The binder covers a mixed surface on ribosomal silencing factor RsfS from Veillonellaceae. Strands bearing both hydrophobic and charged side chains lie beside loops and a helical stretch rich in aromatic residues.

The target's sequence is: MNEMKEVYRIAVQAAYAKKGYDIAVLDMRSTSLMADNFVIVSARNAKQAQAIADNIDEFLKKDGYLVRHKEGYAGGSWILLDAGETVVHIFTEAEREYYGLENVWADVERIPFDGEQYE

The starting design, a 78-residue helical minibinder, is: SFSFKTALIPLQAELYQVVKEKGFSKEEAEKHIKELVEDYIKEHGLEGISEEIKEKLIEGLKELLERIIKRVEKEKNQ

Every structure and outcome here reflects how a prediction model sees the interface, and none was measured in a laboratory. Each mutant is made from, and compared with, the best design so far, called the working design.

## Y16K

What happens when Y16K puts a lysine in place of a tyrosine on the binder's first helix? The mutant is expected to be a far weaker binder and is dropped. Y16 rests against the target's Y99, G100 and V104, and with lysine the binder can no longer be placed reliably. A thin, charged chain is probably a poor substitute for a broad ring on this uncharged patch.

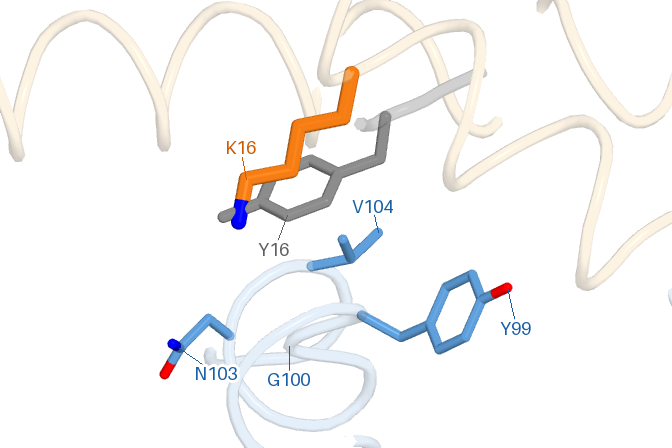
Y16K beside target Y99, G100, N103 and V104, with the old side chain in gray, the new one in orange and target residues in blue. Dashes in these pictures mark polar contacts in a single prediction; some don't hold up in repeat predictions, and the text doesn't count them.

## I9T

Can a small polar residue serve earlier in that helix, as in I9T? A weaker binder is expected, so isoleucine stays. I9 sits in a largely hydrophobic patch formed by target L33, F38, W78, L80, V87 and H89. The mutant's position on the target is uncertain, but a shorter side chain with a hydroxyl to bury plausibly suits the patch less well.

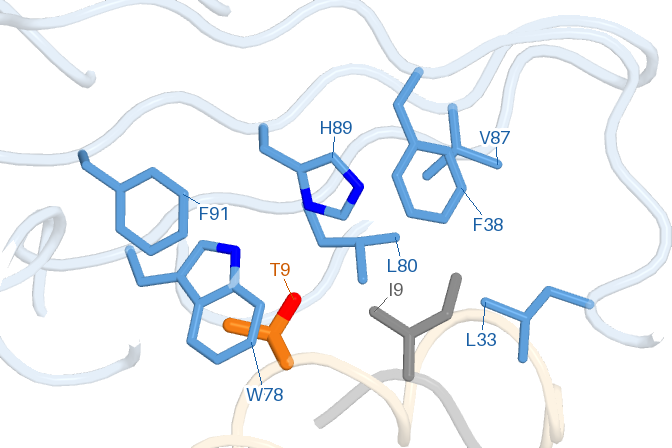
I9T, laid onto the earlier design's pose, among target L33, F38, W78, L80, V87 and H89.

## I9V

What if the side chain shrinks but stays nonpolar, with I9V? This too is expected to be a weaker binder and is set aside. Valine keeps much of the patch and reaches target L101, but loses L33 and V87. The binder's K5 also comes near the target's like-charged R68. Being hydrophobic seems insufficient without isoleucine's reach.

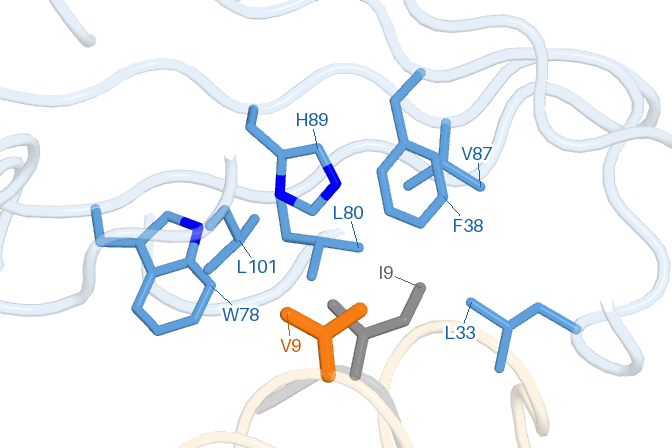
I9V among target L33, F38, W78, L80, V87, H89 and L101.

## I9Y

How does the larger ring of I9Y fare? The expectation is again a weaker binder, and I9 remains. Tyrosine touches most of the same target residues but loses W78, and binder K5 again approaches target R68. With both smaller and larger residues faring worse, the patch appears to select for shape.

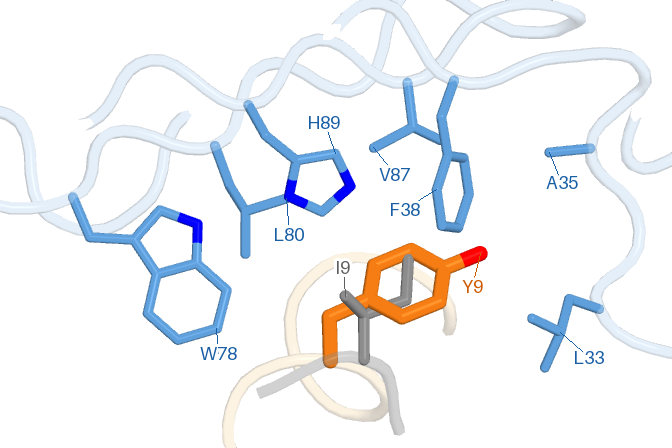
I9Y among target L33, F38, W78, L80, V87 and H89.

## A13F

One turn along the first helix, what does A13F do? It yields what is expected to be a weaker binder, so it is not kept. Alanine already touches target W78 and Y99, and phenylalanine adds L101. The added contact does not explain the decline, though a rigid ring may be awkward where the helix lies so close to the target.

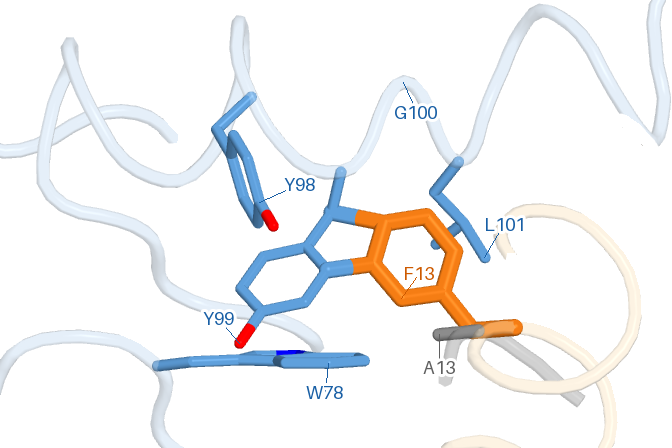
A13F near target W78, Y99 and L101.

## Q17I

What comes of trading an amide for a branched hydrocarbon on the first helix, with Q17I? The mutant is expected to be a stronger binder and becomes the working design. Glutamine lies against target Y98 and hydrogen-bonds to its backbone. Isoleucine gives up that bond but contacts both Y98 and Y99, while binder S3 gains a hydrogen bond to target D82. Nonpolar contact with the tyrosines is probably worth more than the lost bond.

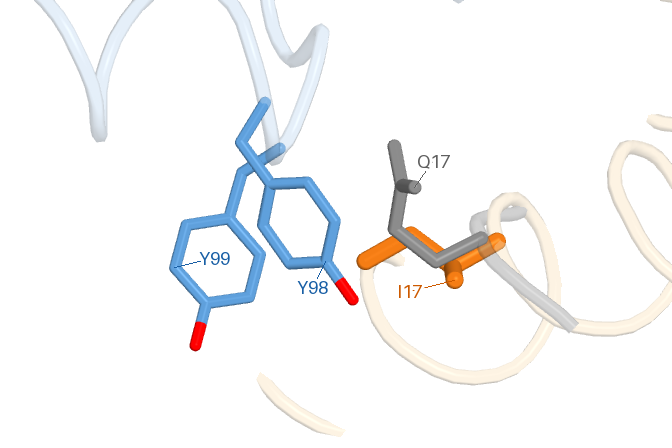
Q17I beside target Y98 and Y99.

## A13M

Does a flexible side chain, introduced by A13M, suit position 13? Compared with the working design, this is expected to be a weaker binder, and alanine is retained. Here alanine touches only target W78, whereas methionine also reaches Y99, L101 and V104. Binder Y16 loses its contact with target G100, so methionine may gain ground at its neighbor's expense.

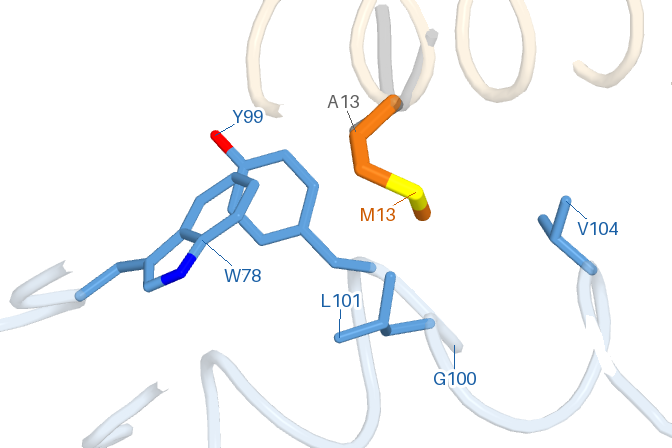
A13M among target W78, Y99, G100, L101 and V104.

## E75Q

Does removing a charge from the third helix with E75Q matter? Binding is expected to stay about the same, and the mutation is not carried forward. Glutamate and glutamine each only graze target N103, which suggests that this position contributes little.

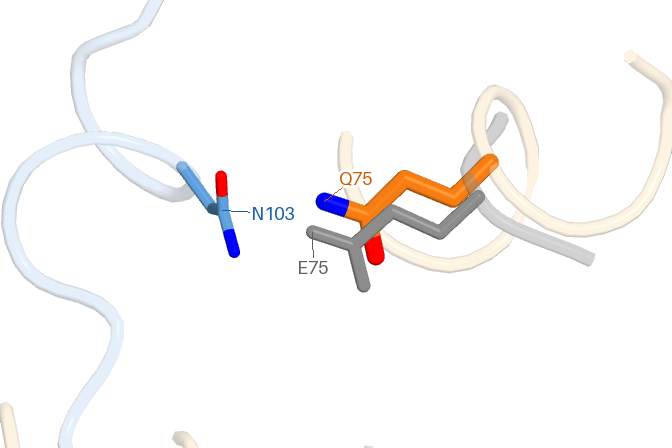
E75Q near target N103.

## P10R

What follows when P10R replaces the proline within the first helix? A stronger binder is expected, and the mutation joins Q17I in the working design. At this stage proline touches only target L80. Arginine lies along target E71 and W78, hydrogen-bonds to the backbone of each and forms a salt bridge with E71. These gains seem to outweigh losses elsewhere, including the bond from binder S3 to target D82. Removing proline may also steady the helix.

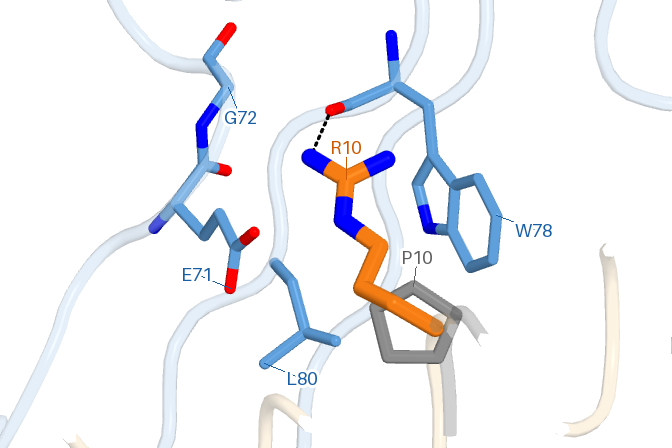
P10R beside target E71, G72, W78 and L80.

## A13M alongside R10

With the binder's R10 in place, how does A13M behave? Now it is expected to give an equally good binder, or nearly so, and the working design keeps alanine. Methionine again extends from target W78 to Y99, L101 and V104. However, binder Y16 loses target Y99 and G100, and binder Q12 loses a hydrogen bond to target W105. Gains and losses may cancel, and a mutation's effect evidently can depend on the surrounding sequence.

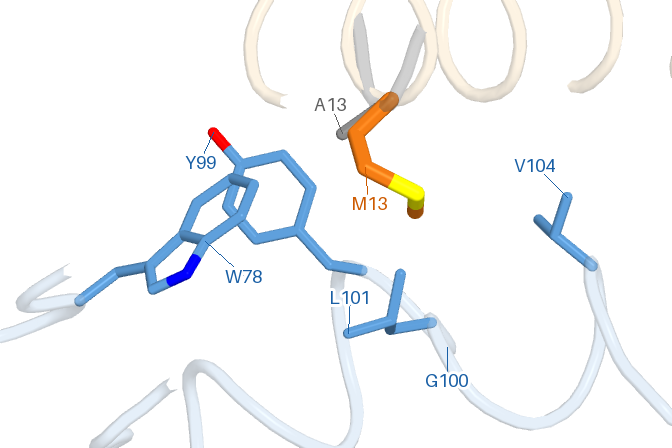
A13M with target W78, Y99, G100, L101 and V104.

## I9Y alongside R10

Does the new background alter the effect of I9Y? The mutant is still expected to be a weaker binder and is discarded. Tyrosine keeps target L33, F38 and V87 but loses L80, and the adjacent binder R10 loses its bond to the backbone of target E71. In both backgrounds the ring gives up part of the patch, consistent with a poorer fit.

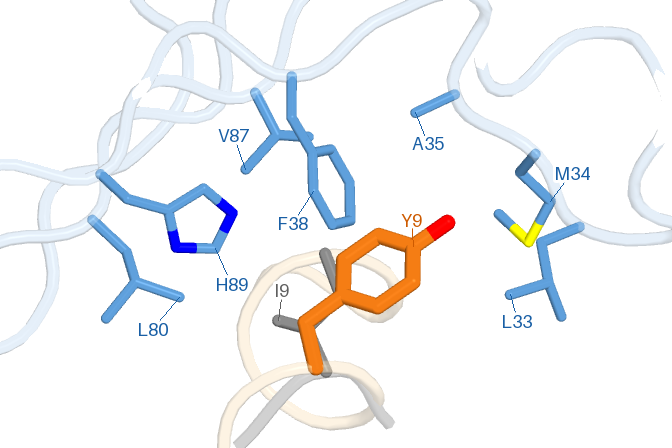
I9Y among target L33, F38, L80, V87 and H89.

## E14K

What does reversing a charge on the first helix with E14K do? Neither a stronger nor a weaker binder is expected, so E14 stays. Glutamate hydrogen-bonds to target Y99, while lysine finds no lasting partner on the target. That bond appears dispensable, perhaps because water can replace it.

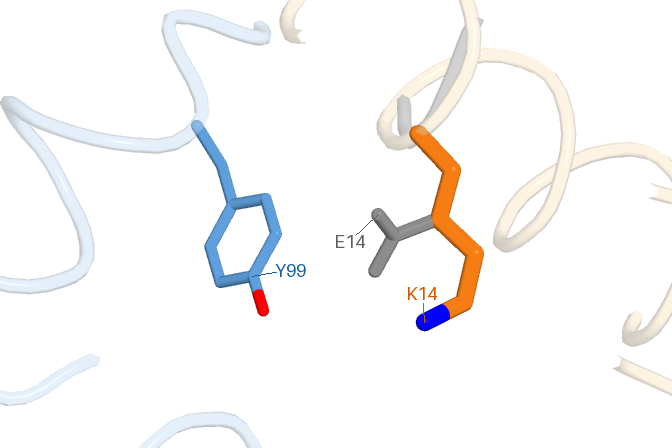
E14K near target Y99.

## H44R

Does H44R, which places a full positive charge on the second helix, make a difference? The mutant is expected to be a comparable binder and is not adopted. Histidine's hydrogen bond to target E71 becomes a salt bridge with the same residue. Since binder R10 already pairs with E71, another positive charge may have little to add.

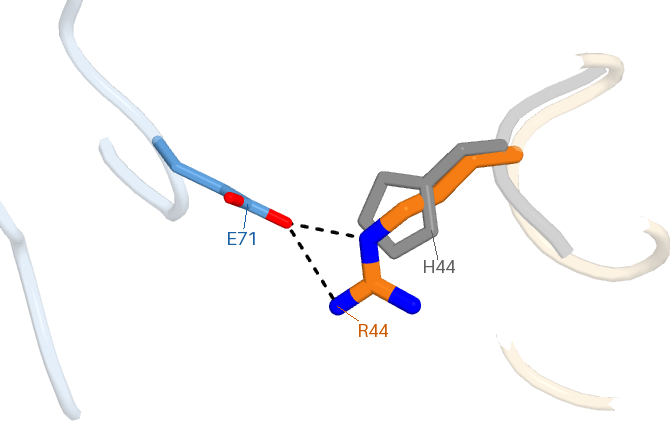
H44R beside target E71.

## R10Y

Can an aromatic ring do arginine's job, as R10Y asks of it? The result is expected to be a weaker binder, and R10 is kept. Tyrosine still lies against target E71 and W78 and adds L80, but the backbone hydrogen bonds and salt bridge disappear. Arginine's benefit therefore probably involves its polar contacts and goes beyond simply replacing proline.

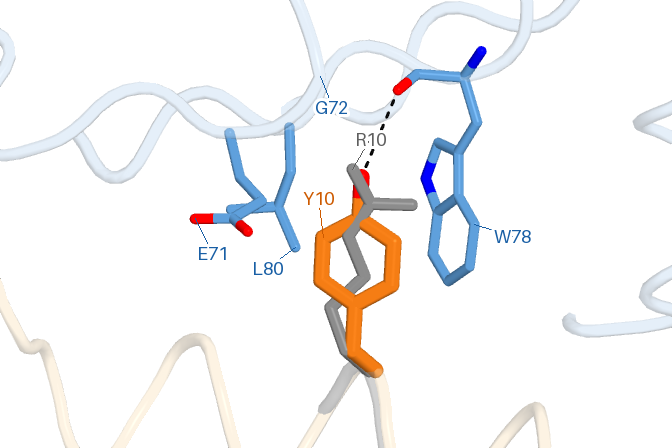
R10Y beside target E71, G72, W78 and L80.

## A13V

What about a modest increase in size, with A13V? Expected binding is essentially unchanged, and so is the working design. Valine keeps target W78 and adds Y99, just as binder Y16 loses Y99. As with methionine, the neighbors seem to be competing for the same surface.

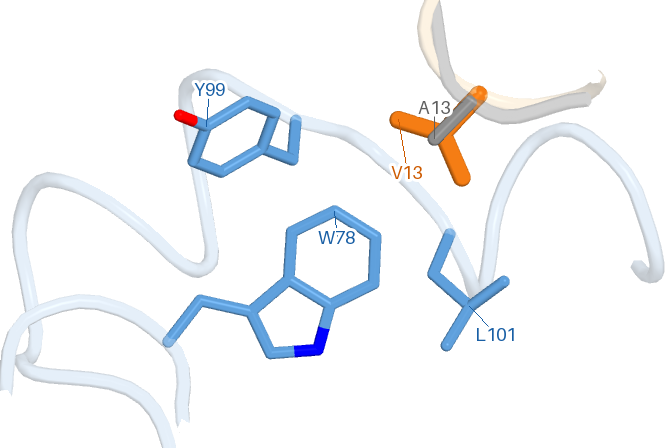
A13V near target W78, Y99 and L101.

## R67H

How does R67H, a change to a compact ring on the third helix, turn out? This mutant is expected to be a stronger binder and takes over as the working design. Arginine contacts target W105 and forms a salt bridge with D107. Histidine keeps W105 and hydrogen-bonds to the backbone of target V104. Meanwhile binder R71 and K74 form salt bridges with target D107, and binder Q12 settles against target W105. The shorter residue may fit this edge better while leaving the acidic partner to its neighbors.

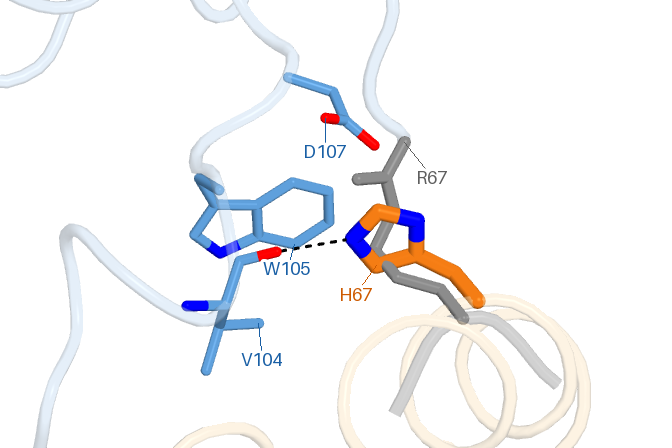
R67H beside target V104, W105 and D107.

## S3N

In the loop before the first helix, what does S3N change? A binder of about the same strength is expected, so serine remains. Both residues touch target H69, and asparagine adds a hydrogen bond to target D82. A bond from this position to D82 also appears in mutants that fare better and in ones that fare worse, so it is unlikely to be decisive.

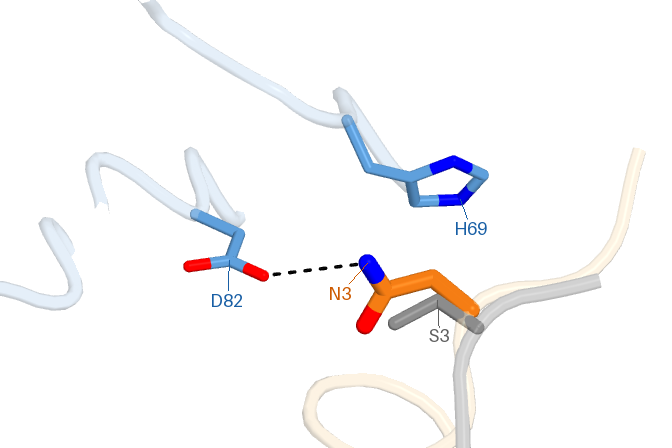
S3N near target H69 and D82.

## The resulting design

The best design overall carries P10R+Q17I+R67H and is expected to be a far stronger binder than the starting design. Its interface is predicted with confidence.

Its sequence is: SFSFKTALIRLQAELYIVVKEKGFSKEEAEKHIKELVEDYIKEHGLEGISEEIKEKLIEGLKELLEHIIKRVEKEKNQ

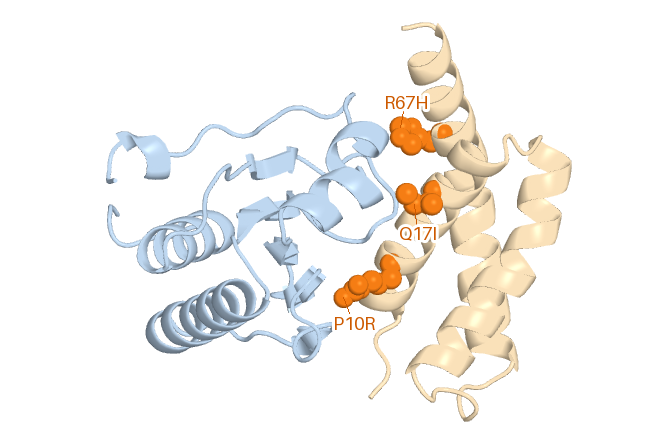
The whole final complex, with the target in pale blue, the binder in pale orange and the side chains that differ from the start as orange spheres.

## What this target wants

The predictions favor a first helix that carries most of the interface with well-fitted side chains. Binder position 9 does best with isoleucine against target L33, F38, L80 and V87. Position 16 favors tyrosine over lysine near target G100 and V104, and position 17 favors nonpolar isoleucine against target Y98 and Y99.

Polar contacts surround this core. Arginine is favored at binder position 10, where it bonds to the backbone of target E71 and W78, although its salt bridge is absent from the final model. Histidine is favored at binder position 67, against target V104 and W105, with binder R71 and K74 pairing with target D107. Binder K5 pairs with target D82 in both the starting and final designs, but no mutant tests its importance.

The predictions argue against smaller, polar or aromatic replacements at binder position 9, tyrosine at 10 and especially lysine at 16. Position 13 is best left small, since valine adds nothing, methionine is neutral at best and phenylalanine does harm. The polar substitutions tried at positions 3, 14, 44 and 75 leave predicted binding about where it was.